Target, a bacterial YqcC-like domain-containing protein: MADQHLAIAHTLRAITAEMQRQKMWQDKPPTAEQLGSKLPFCVDTLTFVQWLQWIMFPRLFVIIETASTLPNNSNMANMAEQALKSETADTEKLLALVVQLDKDINGH

Starting nanobody (VHH): QVQLQESGGGLVQAGGSLRLSCAVSGITFPPIFMYWYRQAPGKQRELVAIIIINGDTAYADSAKGRFTISRDNTKNTVYLQMDNLKPEDTAVYYCNAKDVYNNYWGQGTQVTVSS

Predicted complex (target, then binder):
Amino acid sequence: MADQHLAIAHTLRAITAEMQRQKMWQDKPPTAEQLGSKLPFCVDTLTFVQWLQWIMFPRLFVIIETASTLPNNSNMANMAEQALKSETADTEKLLALVVQLDKDINGH
Amino acid sequence: QVQLQESGGGLVQAGGSLRLSCAVSGITFPPIFMYWYRQAPGKQRELVAIIIINGDTAYADSAKGRFTISRDNTKNTVYLQMDNLKPEDTAVYYCNAKDVYNNYWGQGTQVTVSS
Repeated sequence: MADQHLAIAHTLRAITAEMQRQKMWQDKPPTAEQLGSKLPFCVDTLTFVQWLQWIMFPRLFVIIETASTLPNNSNMANMAEQALKSETADTEKLLALVVQLDKDINGH
Repeated sequence: QVQLQESGGGLVQAGGSLRLSCAVSGITFPPIFMYWYRQAPGKQRELVAIIIINGDTAYADSAKGRFTISRDNTKNTVYLQMDNLKPEDTAVYYCNAKDVYNNYWGQGTQVTVSS
């Protein structure tokens, strides 16, 4: 459990660094209405990178901080692949890190 | 300037209820994380409840089922509803606002639960 939480934290830091390098990391949050979307990945109101930064990261941080049970069927990689397809080769590292994050969450 | 002002503490008998408020000014509301912590005499400060920017919540085991964190974005205020209070809930309760760069604390409000 501690090793899994450490792996997730390591991968989250790597994703943050890559998003910053690619100028995808935002300082100002989306609106409360956008953040309140009930659709998967907030697909109607957020881009995938916004969802990752403003929804998924805080959720994972809370799970780690409270030593709570992780979800066991994370599959962000499929959404990442679709959402990032319109970007050129610069998204290859980010996609690989999202795949790694799925593995870390699922216990692989 | 950033201010977090807790209110709503006081003396209550075991089994009773209190609602704490934390009014927030000087930062974008809501922040990414809002916490309630508590500190009893002679003990370390401990987590009670969390609400994150999208409204999701989490609770320490000692608070589950009895305490509810909530928020009103029109009033820039976070609440802690405390029900079925026990003497071991006696503590100073602090709200805490956190984001990537900043970590702000209120001054605390005393909750005392008598048997």

The site is a mostly helical, largely hydrophobic patch around the target's Trp54, Pro58, Phe61 and Val62, with Arg59 and Glu65 offering charges. The nanobody covers it with CDR1 (Ile32, Phe33, Tyr35) and CDR2 (Ile50, Ile52, Ile53, Asn54, Asp56), the latter also reaching the target's Pro29, Leu35 and Ile55. Numbering runs sequentially along each chain rather than following an antibody scheme.

Every structure and every verdict on binding here comes from computation, not measurement. Each variant is built on the best design so far and compared with it.

## Variant 1: Ala58Pro and Lys98Leu

Binder Ala58, in CDR2, grazes the target's Val62 and Thr66, while Lys98, in CDR3, has no consistent contact. Together the changes are predicted to destabilize the complex severely, leaving no reliable binding pose. Proline may distort the backbone, or losing the lysine may matter, but the pair cannot separate these effects.

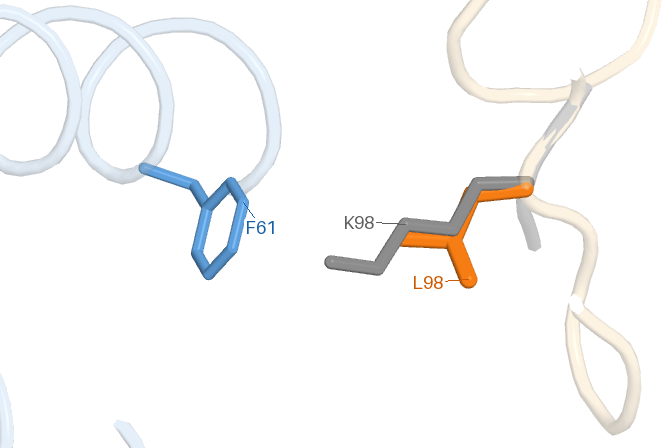
Lys98Leu near target Phe61, laid onto the earlier design's pose, with the old side chain gray, the new one orange and target residues blue. The close-ups each come from a single predicted structure, whose polar contacts are dashed; the text goes by what most predictions agree on, which may be fewer bonds.

## Variant 2: Ile53Ser and Asn54Gly

In CDR2, Ile53 rests against the target's Pro29, Leu35 and Trp54, and Asn54 against its Leu35 and Ile55. The prediction is a large destabilization, and the nanobody cannot be placed with confidence. Both replacements are smaller, so they probably leave this hydrophobic surface poorly covered.

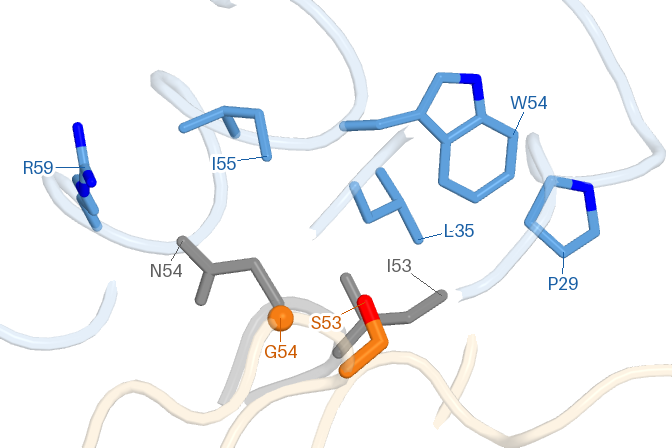
Ile53Ser and Asn54Gly, laid onto the earlier pose, with target Pro29, Leu35, Trp54, Ile55 and Arg59.

## Variant 3: Ile32Arg

Ile32, in CDR1, lies against the target's Trp54 and Pro58. Arginine here is predicted to destabilize the complex greatly. No dependable pose emerges, likely because a long, charged side chain is costly to bury against nonpolar rings.

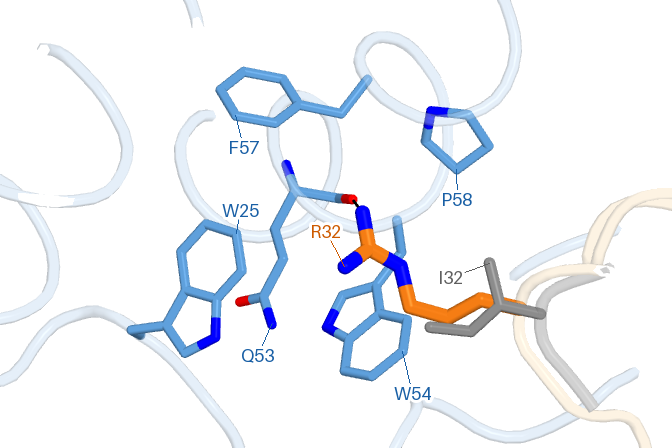
Ile32Arg with target Trp25, Gln53, Trp54, Phe57 and Pro58.

## Variant 4: Tyr35Asn and Ile52Leu

Tyr35, in CDR1, leans on the target's Glu65 and hydrogen bonds to it. Ile52, in CDR2, contacts the target's Pro58 and Arg59. This pair comes out as strongly destabilizing in the prediction, with no trustworthy pose. Asparagine may be too short to reach the glutamate, and leucine branches differently from isoleucine, so either could be responsible.

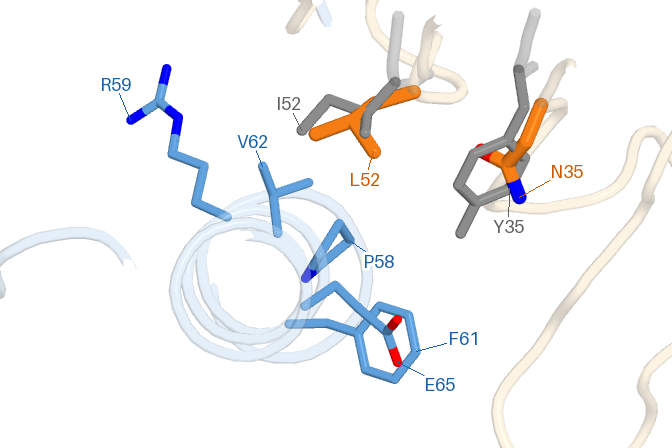
Ile52Leu and Tyr35Asn with target Pro58, Arg59, Phe61, Val62 and Glu65.

## Variant 5: Asn54Trp

This time binder Asn54, which touches the target's Leu35 and Ile55, changes alone. A large loss of stability is predicted, and the pose becomes uncertain. Hydrophobic neighbors might seem to invite tryptophan, but the ring may not fit, or the CDR2 turn may depend on asparagine's backbone preferences.

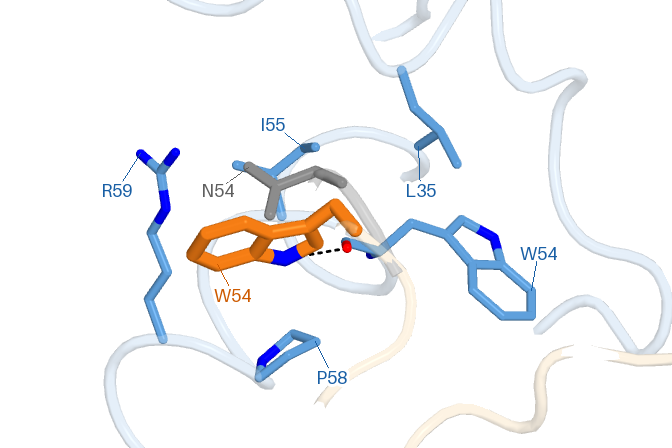
Asn54Trp with target Leu35, Trp54, Ile55, Pro58 and Arg59.

## Variant 6: Lys98Val

Lys98, at the base of CDR3, makes no lasting contact with the target at this stage. Valine is predicted to destabilize the complex sharply, with no convincing pose. The contacts do not explain this, though it suggests that losing the lysine could also have contributed in variant 1.

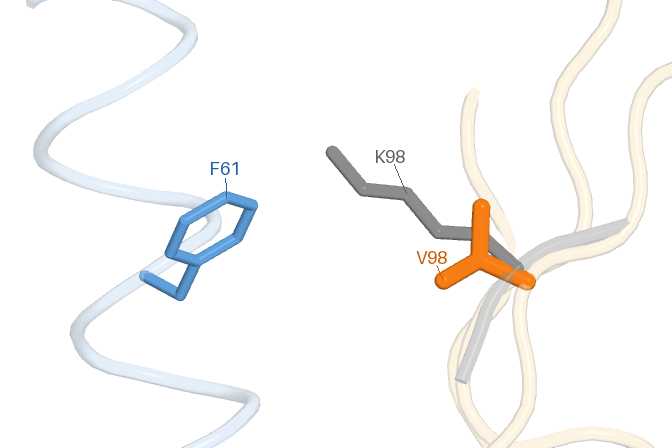
Lys98Val, laid onto the earlier pose, near target Phe61.

## Variant 7: Tyr101Gly

Tyr101, further along CDR3, also lacks a steady partner on the target. Predicted stability stays about the same, and the starting design remains the best so far. Glycine makes no regular contact either, so the ring seems to add little here.

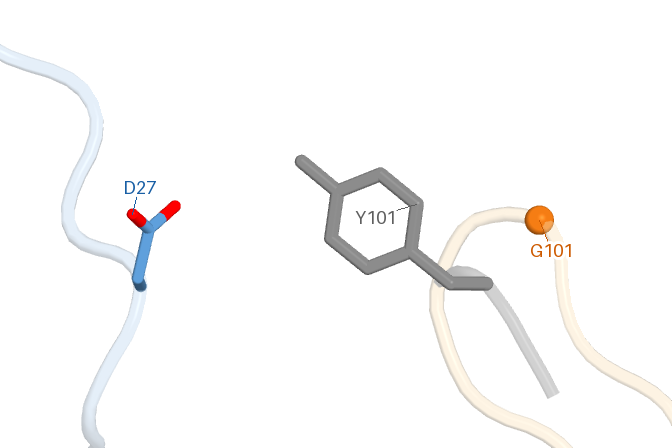
Tyr101Gly near target Asp27.

## Variant 8: Asp56Glu

Asp56, in CDR2, forms a salt bridge with the target's Arg59. Glutamate is predicted to stabilize the complex, and this becomes the best design so far. The salt bridge persists, and the extra methylene may let the charges meet with less strain.

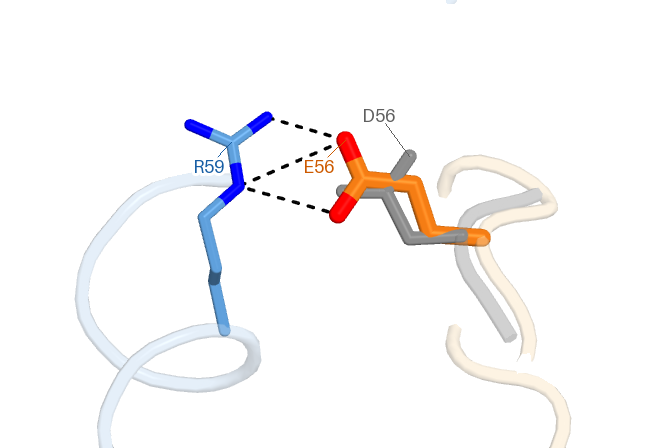
Asp56Glu with target Arg59.

## Variant 9: Ile53Trp and Tyr101Arg

Binder Ile53 sits among the target's Pro29, Leu35 and Trp54, and in the Glu56 design Tyr101 hydrogen bonds to the target's Gln20. The two changes are predicted to destabilize the complex heavily, and no reliable pose remains. Since position 101 tolerated glycine, crowding by tryptophan is the likelier cause, although arginine is not ruled out.

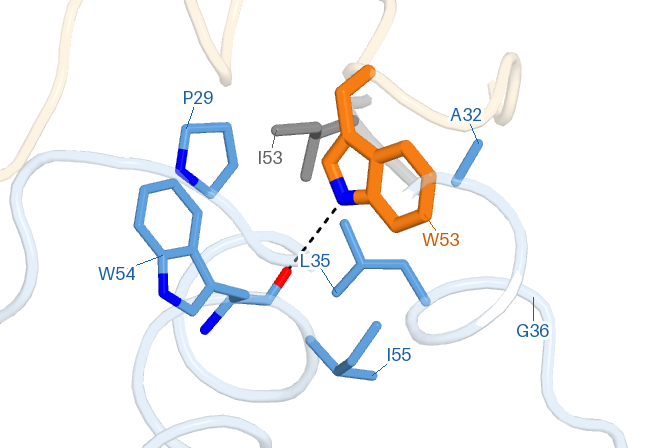
Ile53Trp with target Pro29, Ala32, Leu35, Gly36, Trp54 and Ile55.

## Variant 10: Glu56Tyr

Binder Glu56 holds the salt bridge to the target's Arg59. With tyrosine, the predicted complex is much less stable. The ring lies against the target's Arg59 and Val62, but the charge pairing is gone. Packing apparently cannot substitute for an acid at this position.

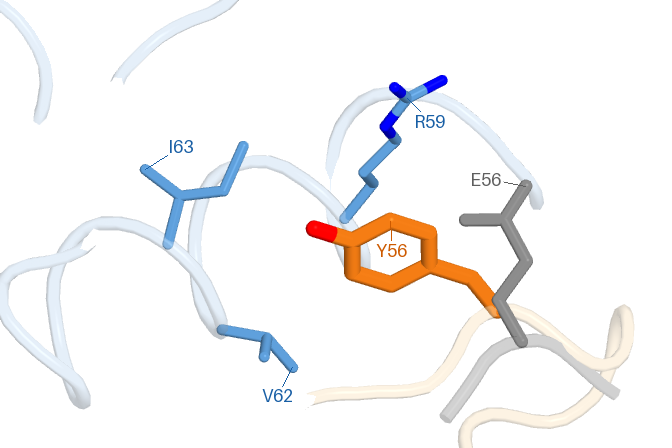
Glu56Tyr with target Arg59, Val62 and Ile63.

## Variant 11: Ile53Glu

Here the only change is at binder Ile53, in the hollow formed by the target's Pro29, Leu35 and Trp54. The predicted result is a major destabilization, without a credible pose. A carboxylate would probably have to shed water there with no positive charge to compensate.

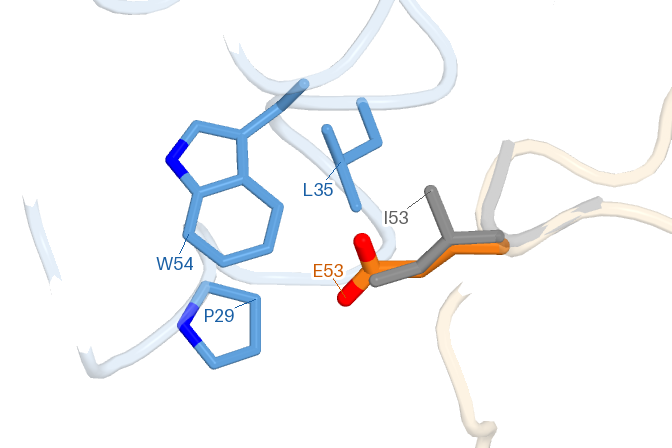
Ile53Glu, laid onto the earlier pose, with target Pro29, Leu35 and Trp54.

## Variant 12: Ile32Val and Val100Phe

Ile32 contacts the target's Trp54 and Pro58, while Val100, in CDR3, only brushes the target's Trp25. This combination is predicted to stabilize the complex, and both changes carry forward.

Val32 keeps the isoleucine's partners, and Phe100 settles against the target's Trp25, Gln53 and Trp54. Binder Tyr101 also gains hydrogen bonds to the target's Trp25 and Asp27. An aromatic ring filling space beside the tryptophans is a plausible explanation, but neither change is tested alone.

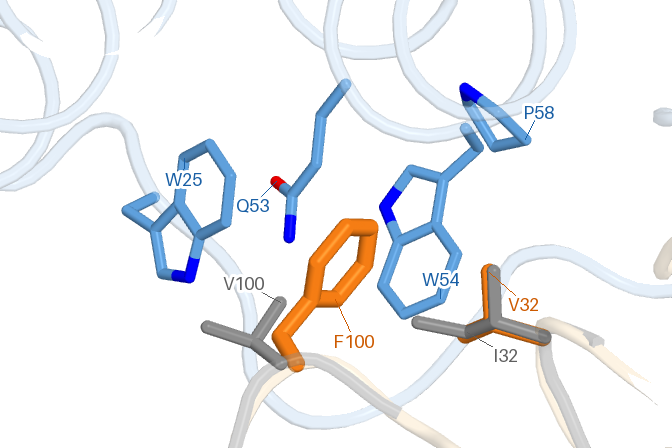
Ile32Val and Val100Phe with target Trp25, Gln53, Trp54 and Pro58.

## Variant 13: Ile53Tyr

Binder Ile53 still nestles against the target's Pro29, Leu35 and Trp54. Tyrosine is predicted to destabilize the complex drastically, and the pose is again unresolved. Taken with serine, tryptophan and glutamate, this suggests a snug spot that needs a nonpolar side chain of about isoleucine's size.

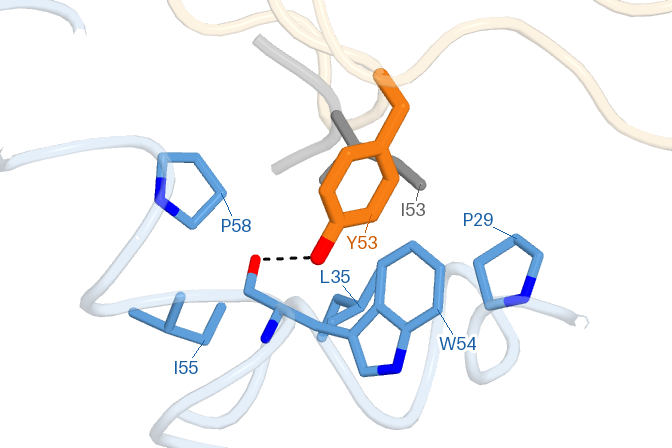
Ile53Tyr with target Pro29, Leu35, Trp54, Ile55 and Pro58.

## Variant 14: Tyr101Asp

Binder Tyr101 now hydrogen bonds to the target's Trp25 and Asp27, and rests on the latter. Aspartate leaves predicted stability essentially unchanged, so tyrosine stays. The hydrogen bonds disappear and the new acid sits near the like charge of target Asp27, yet neither seems costly. The position may be exposed enough for water to soften both effects.

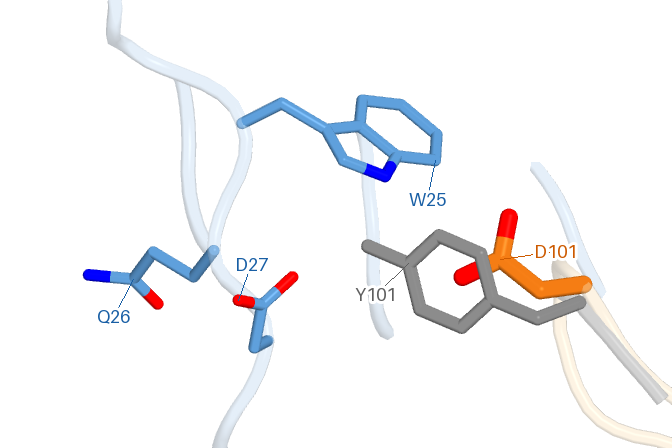
Tyr101Asp with target Trp25, Gln26 and Asp27.

## Variant 15: Ile52Phe

In the best design so far, binder Ile52 sits against the target's Pro58. Phenylalanine brings a large predicted destabilization. The ring touches the target's Pro58, Arg59 and Val62, and binder Asn54 picks up contact with target Leu35, but binder Tyr35 loses its packing against target Glu65. The bulkier residue may shift the nanobody on the helix, so touching more need not mean fitting better.

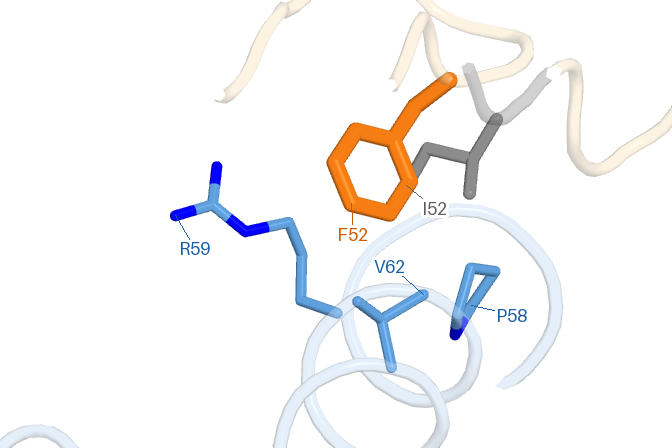
Ile52Phe with target Pro58, Arg59 and Val62.

## Variant 16: Phe29Tyr and Ala58Lys

Phe29, in CDR1, has no consistent target contact, and Ala58 only skims the target's Val62 and Thr66. The pair is predicted to stabilize the complex and gives a new best design so far.

Tyr29 lies along the target loop of Asp27, Lys28 and Pro29. Binder Lys58 stretches over the target's Val62 and Thr66 and hydrogen bonds to its Ser68, while Val32 loses contact with target Trp54. Both replacements extend the interface at its edges, which probably outweighs that loss, though their shares cannot be separated.

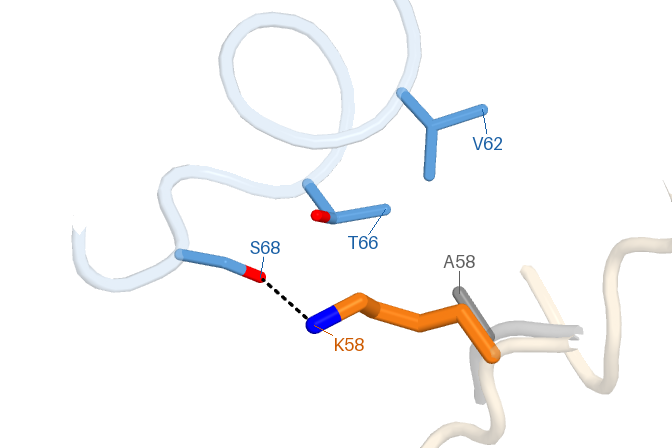
Ala58Lys with target Val62, Thr66 and Ser68.

## Variant 17: Phe33Asp and Ile52Gly

Phe33, in CDR1, covers the target's Pro58, Phe61 and Val62, and Ile52 also meets that proline. Stability is predicted to fall steeply, with no well-defined pose left. One change puts a charge on the hydrophobic center and the other removes a side chain next to it, so either could plausibly disrupt the complex.

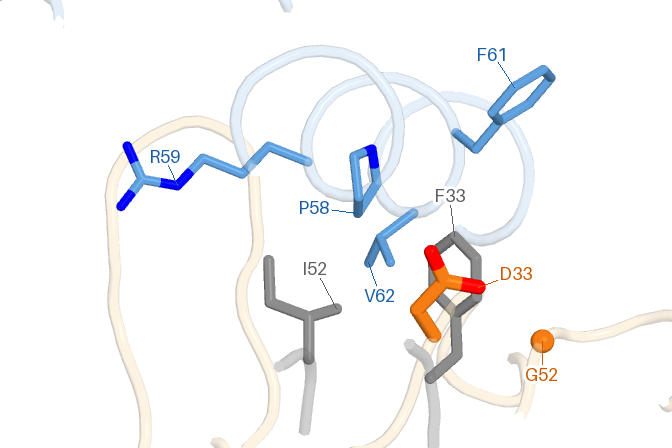
Phe33Asp and Ile52Gly with target Pro58, Arg59, Phe61 and Val62.

## Variant 18: Phe100Tyr

Binder Phe100 lies against the target's Trp25, Gln53 and Trp54. The added hydroxyl makes no appreciable difference to predicted stability, and phenylalanine is kept.

Tyr100 retains those partners and hydrogen bonds to the backbone of target Gln53. Binder Val32, Ile52 and Tyr101 also gain packing against target Trp54, Arg59 and Asp27, respectively. The ring seems to be what matters, and the new hydrogen bond may only repay the cost of taking the hydroxyl out of water.

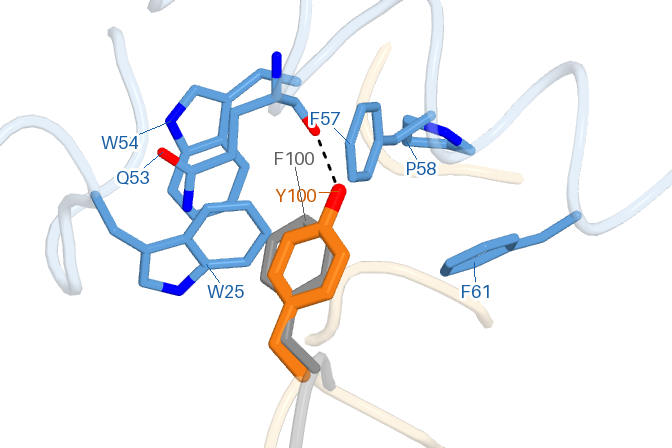
Phe100Tyr with target Trp25, Gln53, Trp54, Phe57, Pro58 and Phe61.

## Variant 19: Tyr35Met and Phe100Met

Binder Tyr35 packs against and hydrogen bonds to the target's Glu65, and Phe100 meets the target's Trp25, Gln53 and Trp54. The two methionines are predicted to destabilize the complex, and neither is kept.

Met35 finds no steady partner, and Met100 touches the target's Thr16 and Trp25, leaving Gln53 and Trp54. Binder Lys98 trades the salt bridge it has by now formed with target Glu65 for contact with target Phe61. Tyr101 loses its hydrogen bond to target Trp25, while Val32 regains target Trp54. Losing the polar links to the glutamate and losing the ring beside the tryptophans could both contribute.

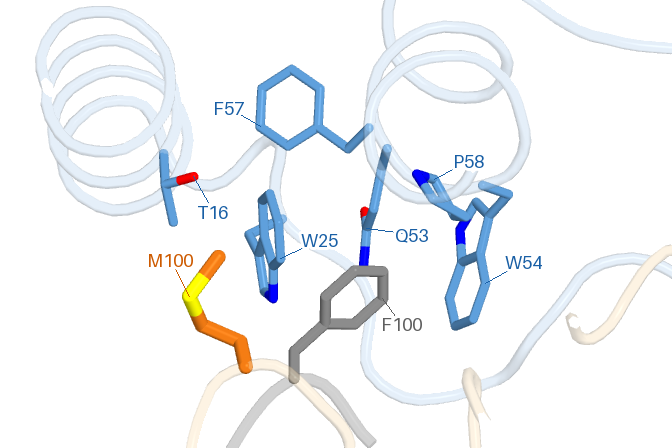
Phe100Met with target Thr16, Trp25, Gln53, Trp54, Phe57 and Pro58.

## The best design and what the target wants

The best design overall is variant 16: QVQLQESGGGLVQAGGSLRLSCAVSGITYPPVFMYWYRQAPGKQRELVAIIIINGETKYADSAKGRFTISRDNTKNTVYLQMDNLKPEDTAVYYCNAKDFYNNYWGQGTQVTVSS

It carries Phe29Tyr, Ile32Val, Asp56Glu, Ala58Lys and Val100Phe. Its modelled interface is confident, and it is predicted to form a far more stable complex than the starting nanobody.

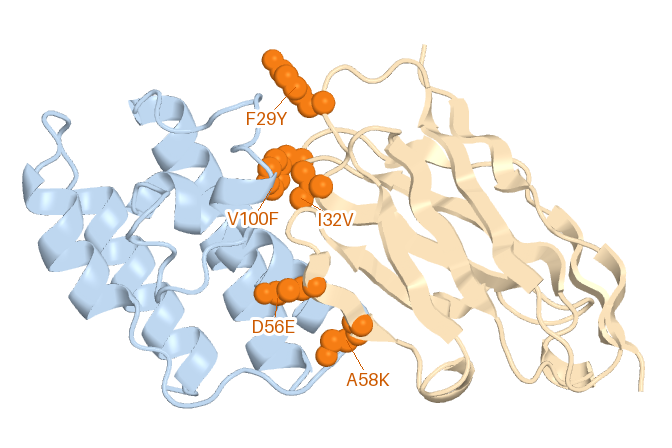
The whole final complex, with the target pale blue, the binder pale orange and the side chains that differ from the start as orange spheres.

At the center, the predictions favor closely fitted nonpolar side chains. Binder Phe33 covers the target's Pro58, Phe61 and Val62, flanked by Ile50, Ile52 and a compact aliphatic residue at 32. Binder Ile53 fills the hollow at the target's Pro29, Leu35 and Trp54, and every variant replacing it or neighboring Asn54 fares much worse.

Around that center, they favor an acid at binder position 56 for target Arg59, with glutamate ahead of aspartate. Binder Tyr35 and Lys98 both engage target Glu65 and are worth keeping, although Tyr35 is only ever changed in pairs. Phenylalanine or tyrosine at 100 suits the target's Trp25 and Trp54, and Tyr29 and Lys58 together widen the footprint. Position 101 appears permissive, accepting glycine or aspartate.

The predictions argue against charges at binder positions 32 and 53, bulky rings at 52, 53 and 54, stripping side chains from the hydrophobic center, and giving up the acid at 56 or the lysine at 98.